# Mutating a nanobody against a reductase-activating protein

A glutamate on one of the target's helices met both an arginine and a lysine of the starting nanobody, beside a patch of hydrophobic side chains. The target was the anaerobic ribonucleoside-triphosphate reductase-activating protein from Clostridia, or possibly one domain of it. Every structure and binding effect described here was computed, and none was measured.

Target sequence: MEERVYVRLSGIAYESLVNGPGIRRVLFSQGCKHNCKGCFNPDTHCFDGGKEFAADDLVKDILQNPMLRGVTFSGGDPLEQADKFAYIASKLKSKGLNIWCYTGYTFEYIIENSHKHKGWKELLDNINVLVDGKFQIENKVEGLRFRGSSNQRIIDVKKSMVSGDVITLDY

Starting nanobody: QVQLVESGGGLVQAGDSLRLSCAASGRLSANYIMGWFRQAPGKERERVASIRVFKGSTDYADSVKGRFTISRDNAKRTLYLQMNTLKPEDTAVYYCAAKDITGETYWGQGTQVTVSS

This is the structural model for those sequences.
Amino acid sequence: MEERVYVRLSGIAYESLVNGPGIRRVLFSQGCKHNCKGCFNPDTHCFDGGKEFAADDLVKDILQNPMLRGVTFSGGDPLEQADKFAYIASKLKSKGLNIWCYTGYTFEYIIENSHKHKGWKELLDNINVLVDGKFQIENKVEGLRFRGSSNQRIIDVKKSMVSGDVITLDY
Amino acid sequence: QVQLVESGGGLVQAGDSLRLSCAASGRLSANYIMGWFRQAPGKERERVASIRVFKGSTDYADSVKGRFTISRDNAKRTLYLQMNTLKPEDTAVYYCAAKDITGETYWGQGTQVTVSS
């Protein structure tokens, strides 16, 4: 317990209904140390310039809320702190929580480049769903659940990695 | 560990067709590129064809373009090489290869293809 894992977050939504199915804790990754997108959501605690959290403290707090179906990683790209989110995911997955991750990268890019990026493979191994692709105003579609533009995909990570096809989920 | 086993090789006549198969077994952790290589006696191993598993894009050596087709059957976890209009210069041991998410490359043991004139 001498070396703790720390992650930098731009915000936390404690009980969200719009970042995946069910009631979810949302951890908004700090992509840089300056901004938290989504900080104007009344259910979101925002940390101007970001704030460091001990991963084990976040896990403990998440596990104390029995109403949570899962946890969502979002914000600035979680892949920029992939090893830290992978650690969190592994601890929560072992307790039966469902893990979603939003990213601006594509699944294909992540797969092909994982050997070059610390934590990318481990993150994919420990999440259930990847929502990939940047939001694109030119591809915006009203009424999409859990994504905003048609280029984004809701991917079953394990089935995709096992099958060699990108397996998407409908919501 | 991924294990790759080739089959479908043999002796054929020039102009014939042959389909090679590569069955993948074991831990299939997201092989993101797969391919066929060949090695003729006394020559370096050369790439014949490759496919990017999730992107679906294919690439071929110039010597086989238009004659060979690489494809996958994900349900059977099998990679194929359809070889049409075979020539004596296609004679080689053909190897299946896969690169996985860790960057490690796995090779099959090879299957002999011999094309007589």
């Amino acid at each position: 317990m001498e070396e703790r894992v720390y992650v930098r977050l731009s915000g936390i939504a404690y009980e969200s209904l719009v970042n995946g199915p069910g009631i979810r804790r949302v951890l908004f990754s700090q992509g840089c140390k300056h901004n938290c997108k989504g900080c104007f959501n009344p259910d979101t605690h925002c940390f101007d310039g970001g704030k460091e959290f001990a991963a084990d403290d976040l896990v403990k707090d998440i596990l104390q809320n029995p109403m949570l179906r899962g946890v969502t990683f979002s914000g600035g790209d979680p892949l920029e702190q992939a090893d830290k989110f992978a650690y969190i995911a592994s601890k929560l997955k072992s307790k039966g929580l469902n893990i979603w991750c939003y990213t601006g990268y594509t699944f294909e890019y992540i797969i092909e480049n994982s050997h070059k990026h610390k934590g990318w493979k481990e993150l994919l191994d420990n999440i259930n769903v990847l929502v990939d692709g940047k939001f694109q105003i030119e591809n915006k579609v009203e009424g999409l659940r859990f994504r905003g533009s048609s280029n984004q995909r809701i991917i079953d990570v394990k089935k995709s990695m096992v099958s060699g096809d990108v397996i998407t989920l409908d919501y | 560990q991924v294990q790759l086993v080739e089959s479908g090789g043999g002796l054929v006549q020039a102009g014939d067709s042959l389909r090679l198969s590569c069955a993948a077994s074991g831990r299939l952790s997201a092989n993101y590129i797969m391919g066929w290589f060949r090695q003729a006696p006394g020559k370096e191993r050369e790439r014949v064809a490759s496919i990017r598993v999730f992107k679906g894009s294919t690439d071929y050596a110039d010597s086989v373009k238009g004659r060979f087709t690489i494809s996958r059957d994900n349900a059977k976890r099998t990679l194929y090489l359809q070889m049409n209009t075979l020539k004596p210069e296609d004679t080689a041991v053909y190897y299946c290869a896969a690169k996985d998410i860790t960057g490690e490359t796995y090779w099959g043991q090879g299957t002999q293809v011999t094309v007589s004139s």

Numbering is sequential along each chain, rather than following an antibody scheme. Each step mutated the baseline, the best design so far, and was compared with it.

## Tyr32 to Phe

Mutating the binder's Tyr32 to Phe left predicted binding about the same, and the baseline stood. Either ring at this CDR1 position rested against the target's Ile111 and Glu112, suggesting that the hydroxyl contributed little.

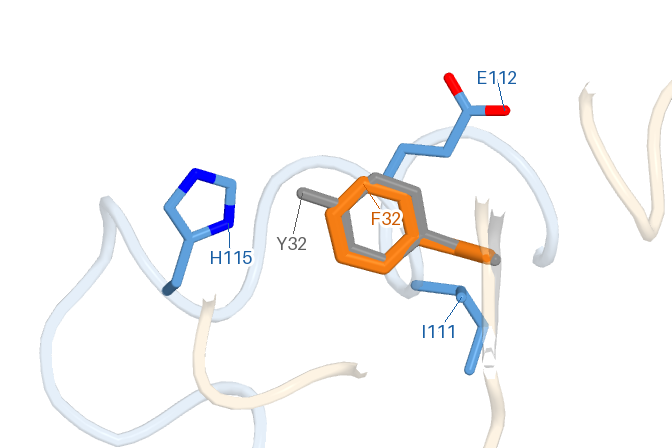
Tyr32 to Phe beside Ile111, Glu112 and His115, with the old side chain gray, the new one orange and target residues blue. Only one of the repeated predictions is pictured each time, with dashes for its possible hydrogen bonds; only those that persist from model to model count as bonds in the text.

## Phe54 to Trp and Lys55 to Gly

When Phe54 to Trp and Lys55 to Gly were introduced in CDR2, the predicted complex was far weaker, with no reliable pose. Phe54 had nestled among the target's Phe107, Glu108, Ile111, Ser160, Gly164 and Asp165, while Lys55 formed a salt bridge with Glu112. An oversized ring, the lost charge, or both could have been responsible.

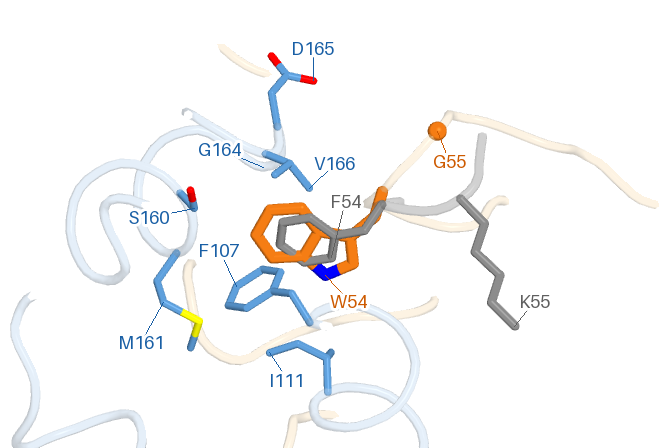
Phe54 to Trp and Lys55 to Gly, with the target's Phe107, Ile111, Ser160 and Gly164.

## Val53 to Met

With Val53 changed to Met, the nanobody was predicted to bind more loosely. Valine had sat against the target's Gly164, which the longer methionine only grazed, perhaps fitting less neatly. The binder's Ile101 gained a backbone hydrogen bond to Ser114 but lost contact with Ile111.

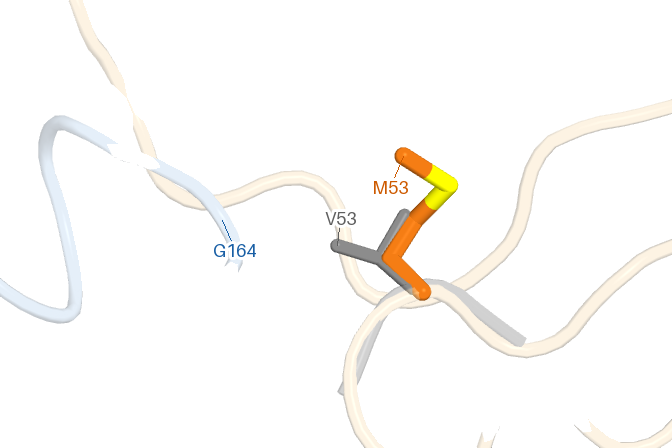
Val53 to Met beside the target's Gly164.

## Gly103 to Ser

Gly103 to Ser was classed as strongly reducing predicted affinity, and gave no dependable pose. This CDR3 glycine had only brushed the target's His115, so its contacts did not explain the loss.

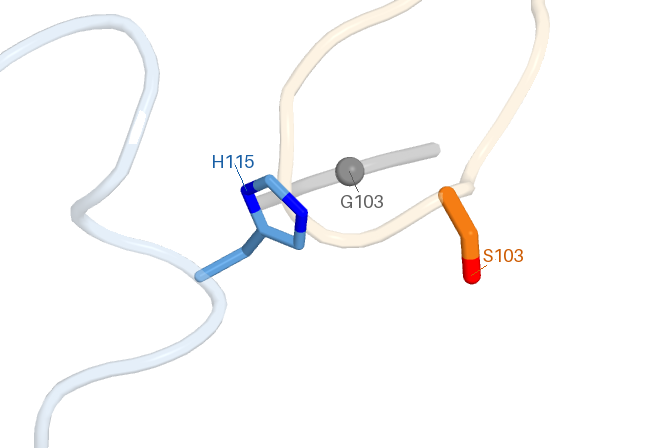
Gly103 to Ser, laid onto the earlier pose, near the target's His115.

## Lys55 to Arg

Lys55 to Arg was flagged as probably tighter and became the baseline. Arginine kept the contacts with the target's Glu108 and Glu112, including the Glu112 salt bridge, while the binder's Phe54 gained contact with Val166. The broad guanidinium group may have suited this acidic surface better than lysine's amine.

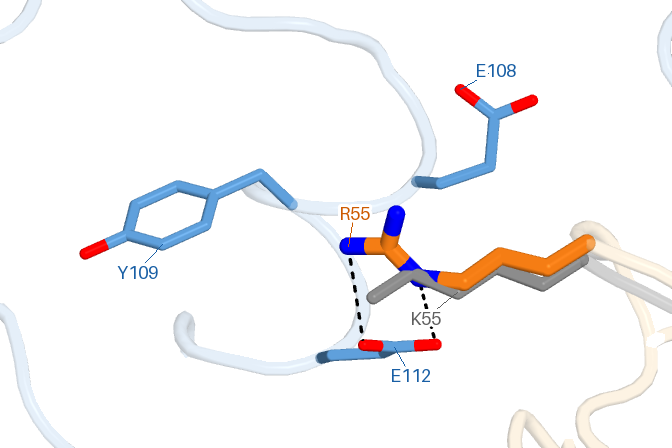
Lys55 to Arg with the target's Glu108, Tyr109 and Glu112.

## Ala30 to Gly and Arg55 to Glu

Introducing Ala30 to Gly and Arg55 to Glu made the predicted complex far weaker and its pose uncertain. Ala30, in CDR1, had touched the target's Met161. Replacing Arg55 put a negative charge where Glu108 and Glu112 would probably repel it, though neither mutation was tested alone.

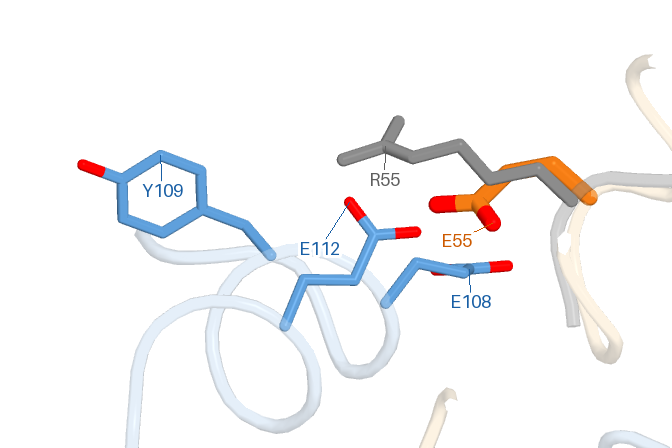
Arg55 to Glu, laid onto the earlier pose, with the target's Glu108, Tyr109 and Glu112.

## Tyr32 to Phe alongside Arg55

With Tyr32 to Phe on the Arg55 baseline, the nanobody was predicted to bind much as before, so tyrosine stayed. The ring kept the target's Ile111 and Glu112 and reached His115, while the binder's framework Asn74 lost its packing against Asp165. Again the hydroxyl seemed dispensable.

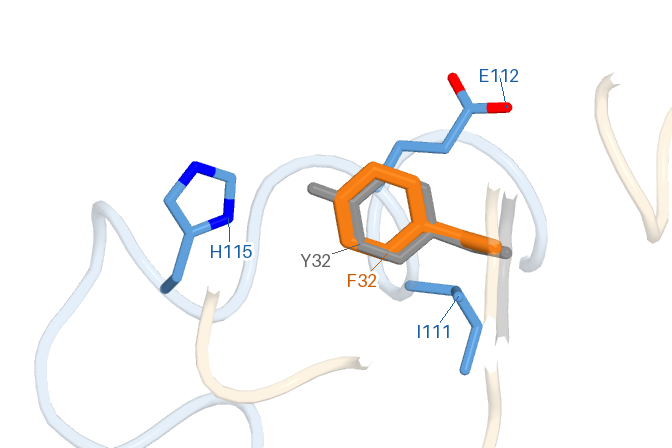
Tyr32 to Phe with the target's Ile111, Glu112 and His115.

## Arg55 to Ser and Ile101 to Gln

The mutant combining Arg55 to Ser and Ile101 to Gln had far lower predicted affinity and no trustworthy pose. Serine could not supply the salt bridge, and polar glutamine replaced a CDR3 isoleucine that had leaned on the target's Ile111, Ser114 and Lys121. Either change might have been costly.

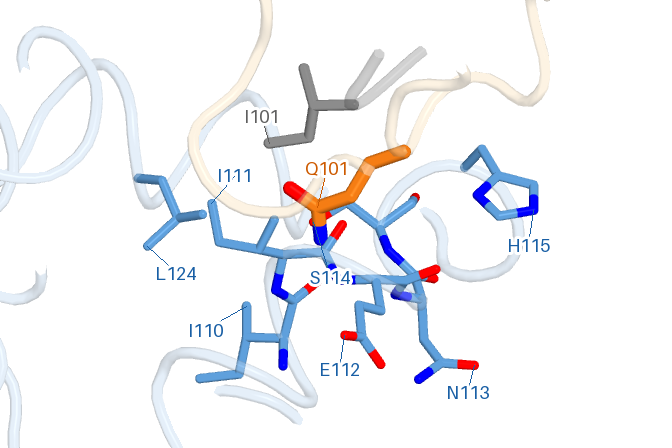
Ile101 to Gln, laid onto the earlier pose, near the target's Ile111, Ser114, His115 and Leu124.

## Leu28 to Tyr and Thr102 to Met

Leu28 to Tyr with Thr102 to Met was flagged as probably much looser, and could not be placed confidently. Leu28, in CDR1, had made no lasting contact, while Thr102, in CDR3, had rested on the target's Lys121. Larger side chains may have disturbed either loop, but the contacts did not settle the cause.

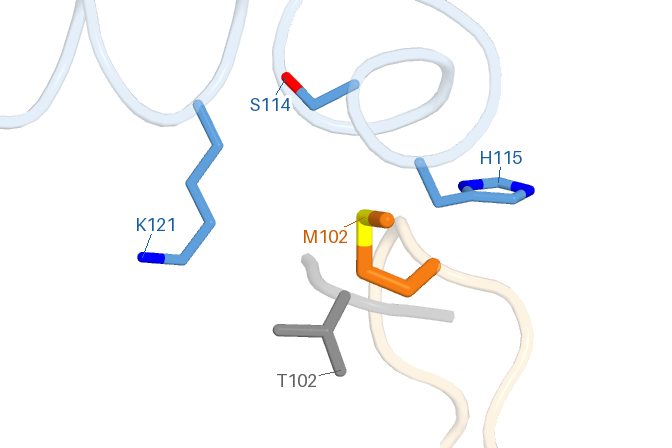
Thr102 to Met, laid onto the earlier pose, with the target's Ser114, His115 and Lys121.

## Phe54 to Tyr and Ile101 to Tyr

When Phe54 to Tyr and Ile101 to Tyr were introduced, the predicted complex was far tighter, and both entered the baseline. Tyr54 kept most of phenylalanine's packing, lost Val166, and hydrogen-bonded to the target's backbone at Ser160 and Met161.

Tyr101 kept the contacts with Ile111 and Lys121, reached Met161 and Asp125, and hydrogen-bonded to Asp125. Its backbone also bonded to Ser114 and to the backbone of His115, while the binder's Tyr32 gained contact with His115. Both new tyrosines seemed to suit surfaces mixing hydrophobic and polar groups, but their shares of the gain could not be separated.

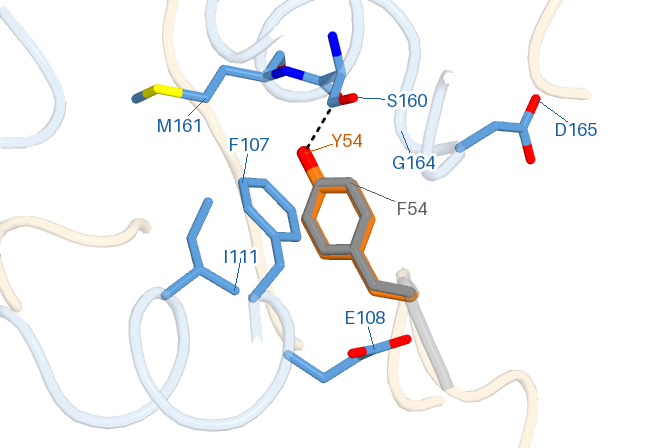
Phe54 to Tyr with the target's Phe107, Ile111, Ser160, Met161 and Gly164.

## Ser29 to Leu and Tyr32 to Arg

With Ser29 to Leu and Tyr32 to Arg in CDR1, the nanobody was predicted to bind far more loosely. Leucine, like serine, only skimmed the target's Met161. Arg32 kept tyrosine's contacts with Glu112 and His115, touched Ile111 and hydrogen-bonded to the Glu112 backbone, while the binder's Arg77 reached Val162. These added contacts did not explain the decline, though losing the aromatic ring may have mattered.

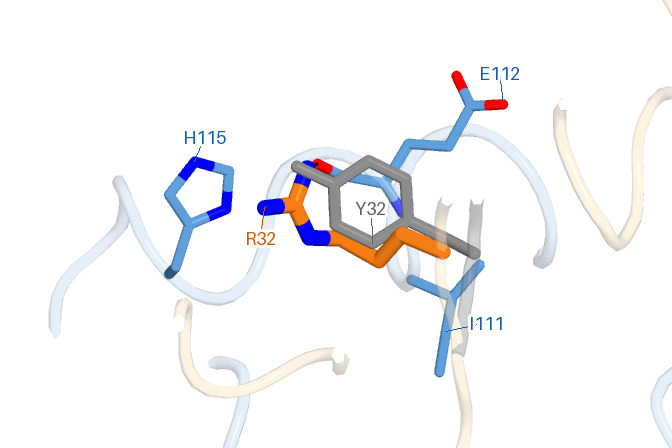
Tyr32 to Arg with the target's Ile111, Glu112 and His115.

## Ala30 to Ile and Arg55 to Asn

Ala30 to Ile with Arg55 to Asn was classed as reducing predicted affinity. Ile30 kept alanine's contact with the target's Met161 but lost Ile111, and Asn55 scarcely reached Glu108 and Glu112. The binder's Tyr54 gained packing on Met161, but the missing salt bridge plausibly counted for more.

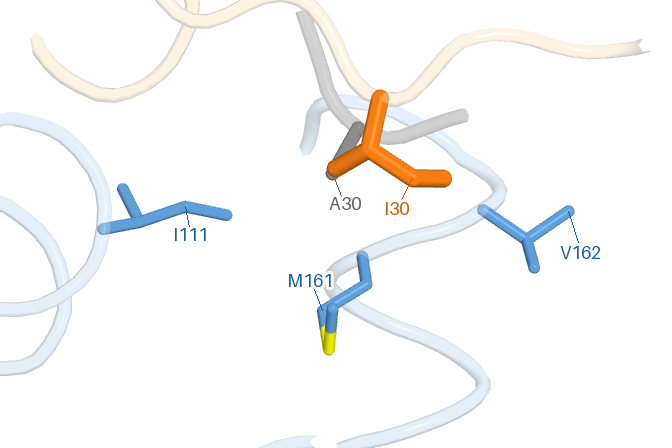
Ala30 to Ile with the target's Ile111, Met161 and Val162.

## Ala30 to Gly and Asn31 to Ile

Ala30 to Gly with Asn31 to Ile was flagged as probably tighter, and both were carried forward. Gly30 traded alanine's packing on the target's Ile111 and Met161 for a hydrogen bond between its backbone and that of Met161. Neither residue at position 31 made steady contact. The binder's Arg72 lost its bond to the Gly164 backbone, and Tyr101 lost contact with Ile111. Glycine may have let the backbones approach, although an indirect effect of Ile31 remained possible.

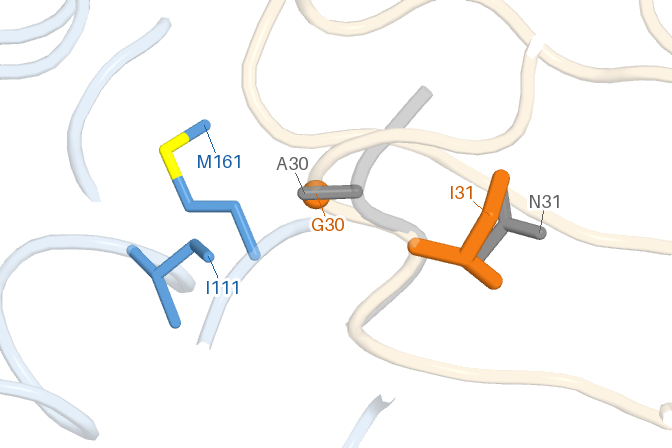
Ala30 to Gly and Asn31 to Ile, with the target's Ile111 and Met161.

## Ser29 to Arg and Arg52 to Phe

Introducing Ser29 to Arg and Arg52 to Phe gave a far weaker predicted complex with no settled pose. Ser29 had been marginal, but Arg52, in CDR2, had formed a salt bridge with the target's Glu112. Phenylalanine could not replace that charge, making it the likelier cause.

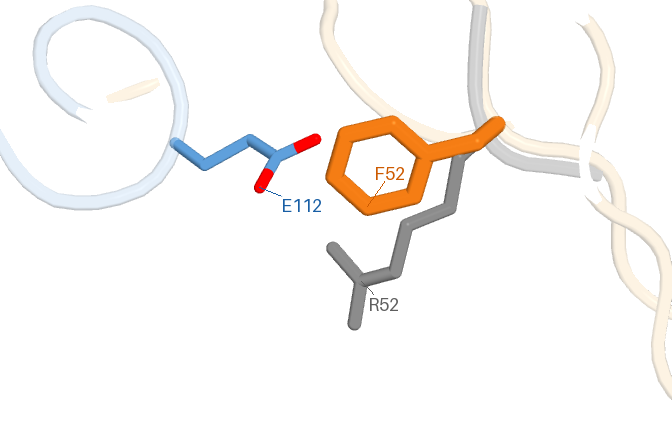
Arg52 to Phe, laid onto the earlier pose, beside the target's Glu112.

## Ser29 to Asp and Gly103 to Ser

With Ser29 to Asp and Gly103 to Ser, the nanobody was predicted to bind more loosely. Both positions gained contact: Asp29 formed a salt bridge with the target's Lys158, and Ser103 pressed against His115. However, the binder's Tyr32 lost Ile111 and His115, and Tyr54 lost its bond to the Met161 backbone. Since Ser103 had also fared poorly alone, it may have unsettled the surrounding fit.

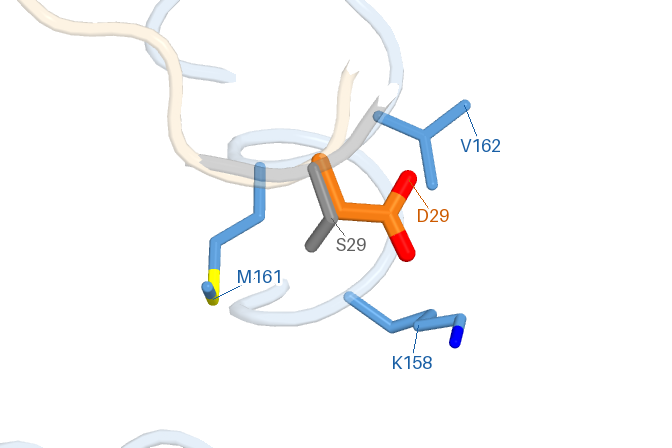
Ser29 to Asp with the target's Lys158, Met161 and Val162.

## Arg52 to His and Tyr54 to Arg

The mutant pairing Arg52 to His with Tyr54 to Arg had far lower predicted affinity and no reliable pose. Histidine, shorter and mostly neutral, was probably a poor partner for the target's Glu112. Arginine at position 54 also removed the ring that had lain against Phe107 and Ile111, so either mutation could have hurt.

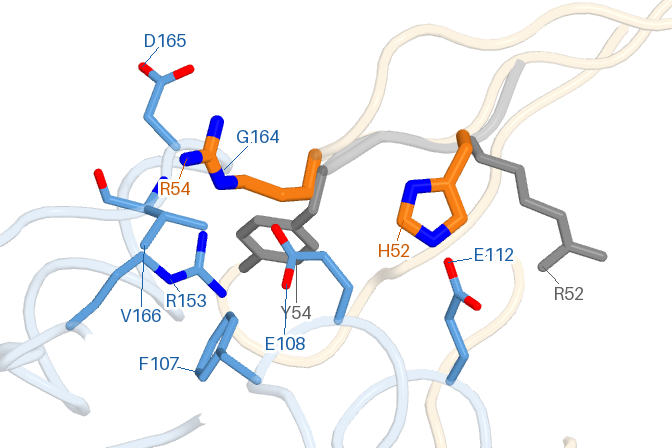
Arg52 to His and Tyr54 to Arg, laid onto the earlier pose, with the target's Phe107, Glu108, Glu112 and Asp165.

## The resulting design and what the target favors

The best design carried Ala30 to Gly, Asn31 to Ile, Phe54 to Tyr, Lys55 to Arg and Ile101 to Tyr. It was predicted to bind far more tightly than the start, with a confidently modelled interface.

Final nanobody: QVQLVESGGGLVQAGDSLRLSCAASGRLSGIYIMGWFRQAPGKERERVASIRVYRGSTDYADSVKGRFTISRDNAKRTLYLQMNTLKPEDTAVYYCAAKDYTGETYWGQGTQVTVSS

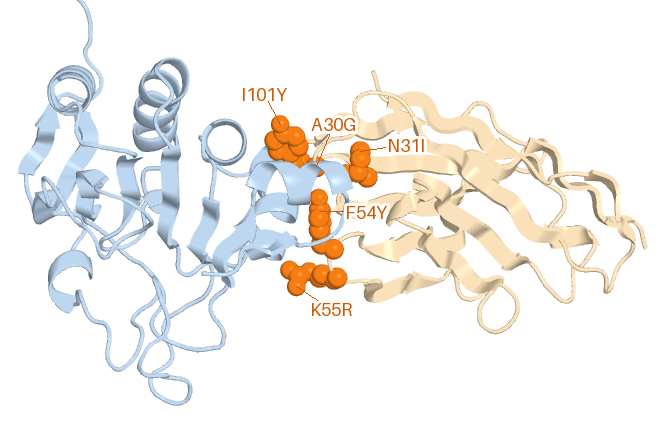
The final complex, with the target pale blue, the binder pale orange and side chains that differ from the start as orange spheres.

The predictions favored positive charges at binder positions 52 and 55, facing the target's Glu112, with arginine preferred to lysine at 55. They favored the pair of tyrosines at 54 and 101, combining ring packing with hydrogen bonds to the Ser160 and Met161 backbone and to Asp125, respectively. Either tyrosine or phenylalanine served at 32. Glycine at 30, accompanied by Ile31, bonded to the Met161 backbone, while Thr102 rested on Lys121 and Asn74 bonded to Gly164 and Asp165.

The predictions argued against methionine at 53 and serine at 103. Every variant that removed the positive charge at 52 or 55, or put tryptophan or arginine at 54, also fared worse, though each carried another mutation. Extra contacts alone did not ensure tighter predicted binding.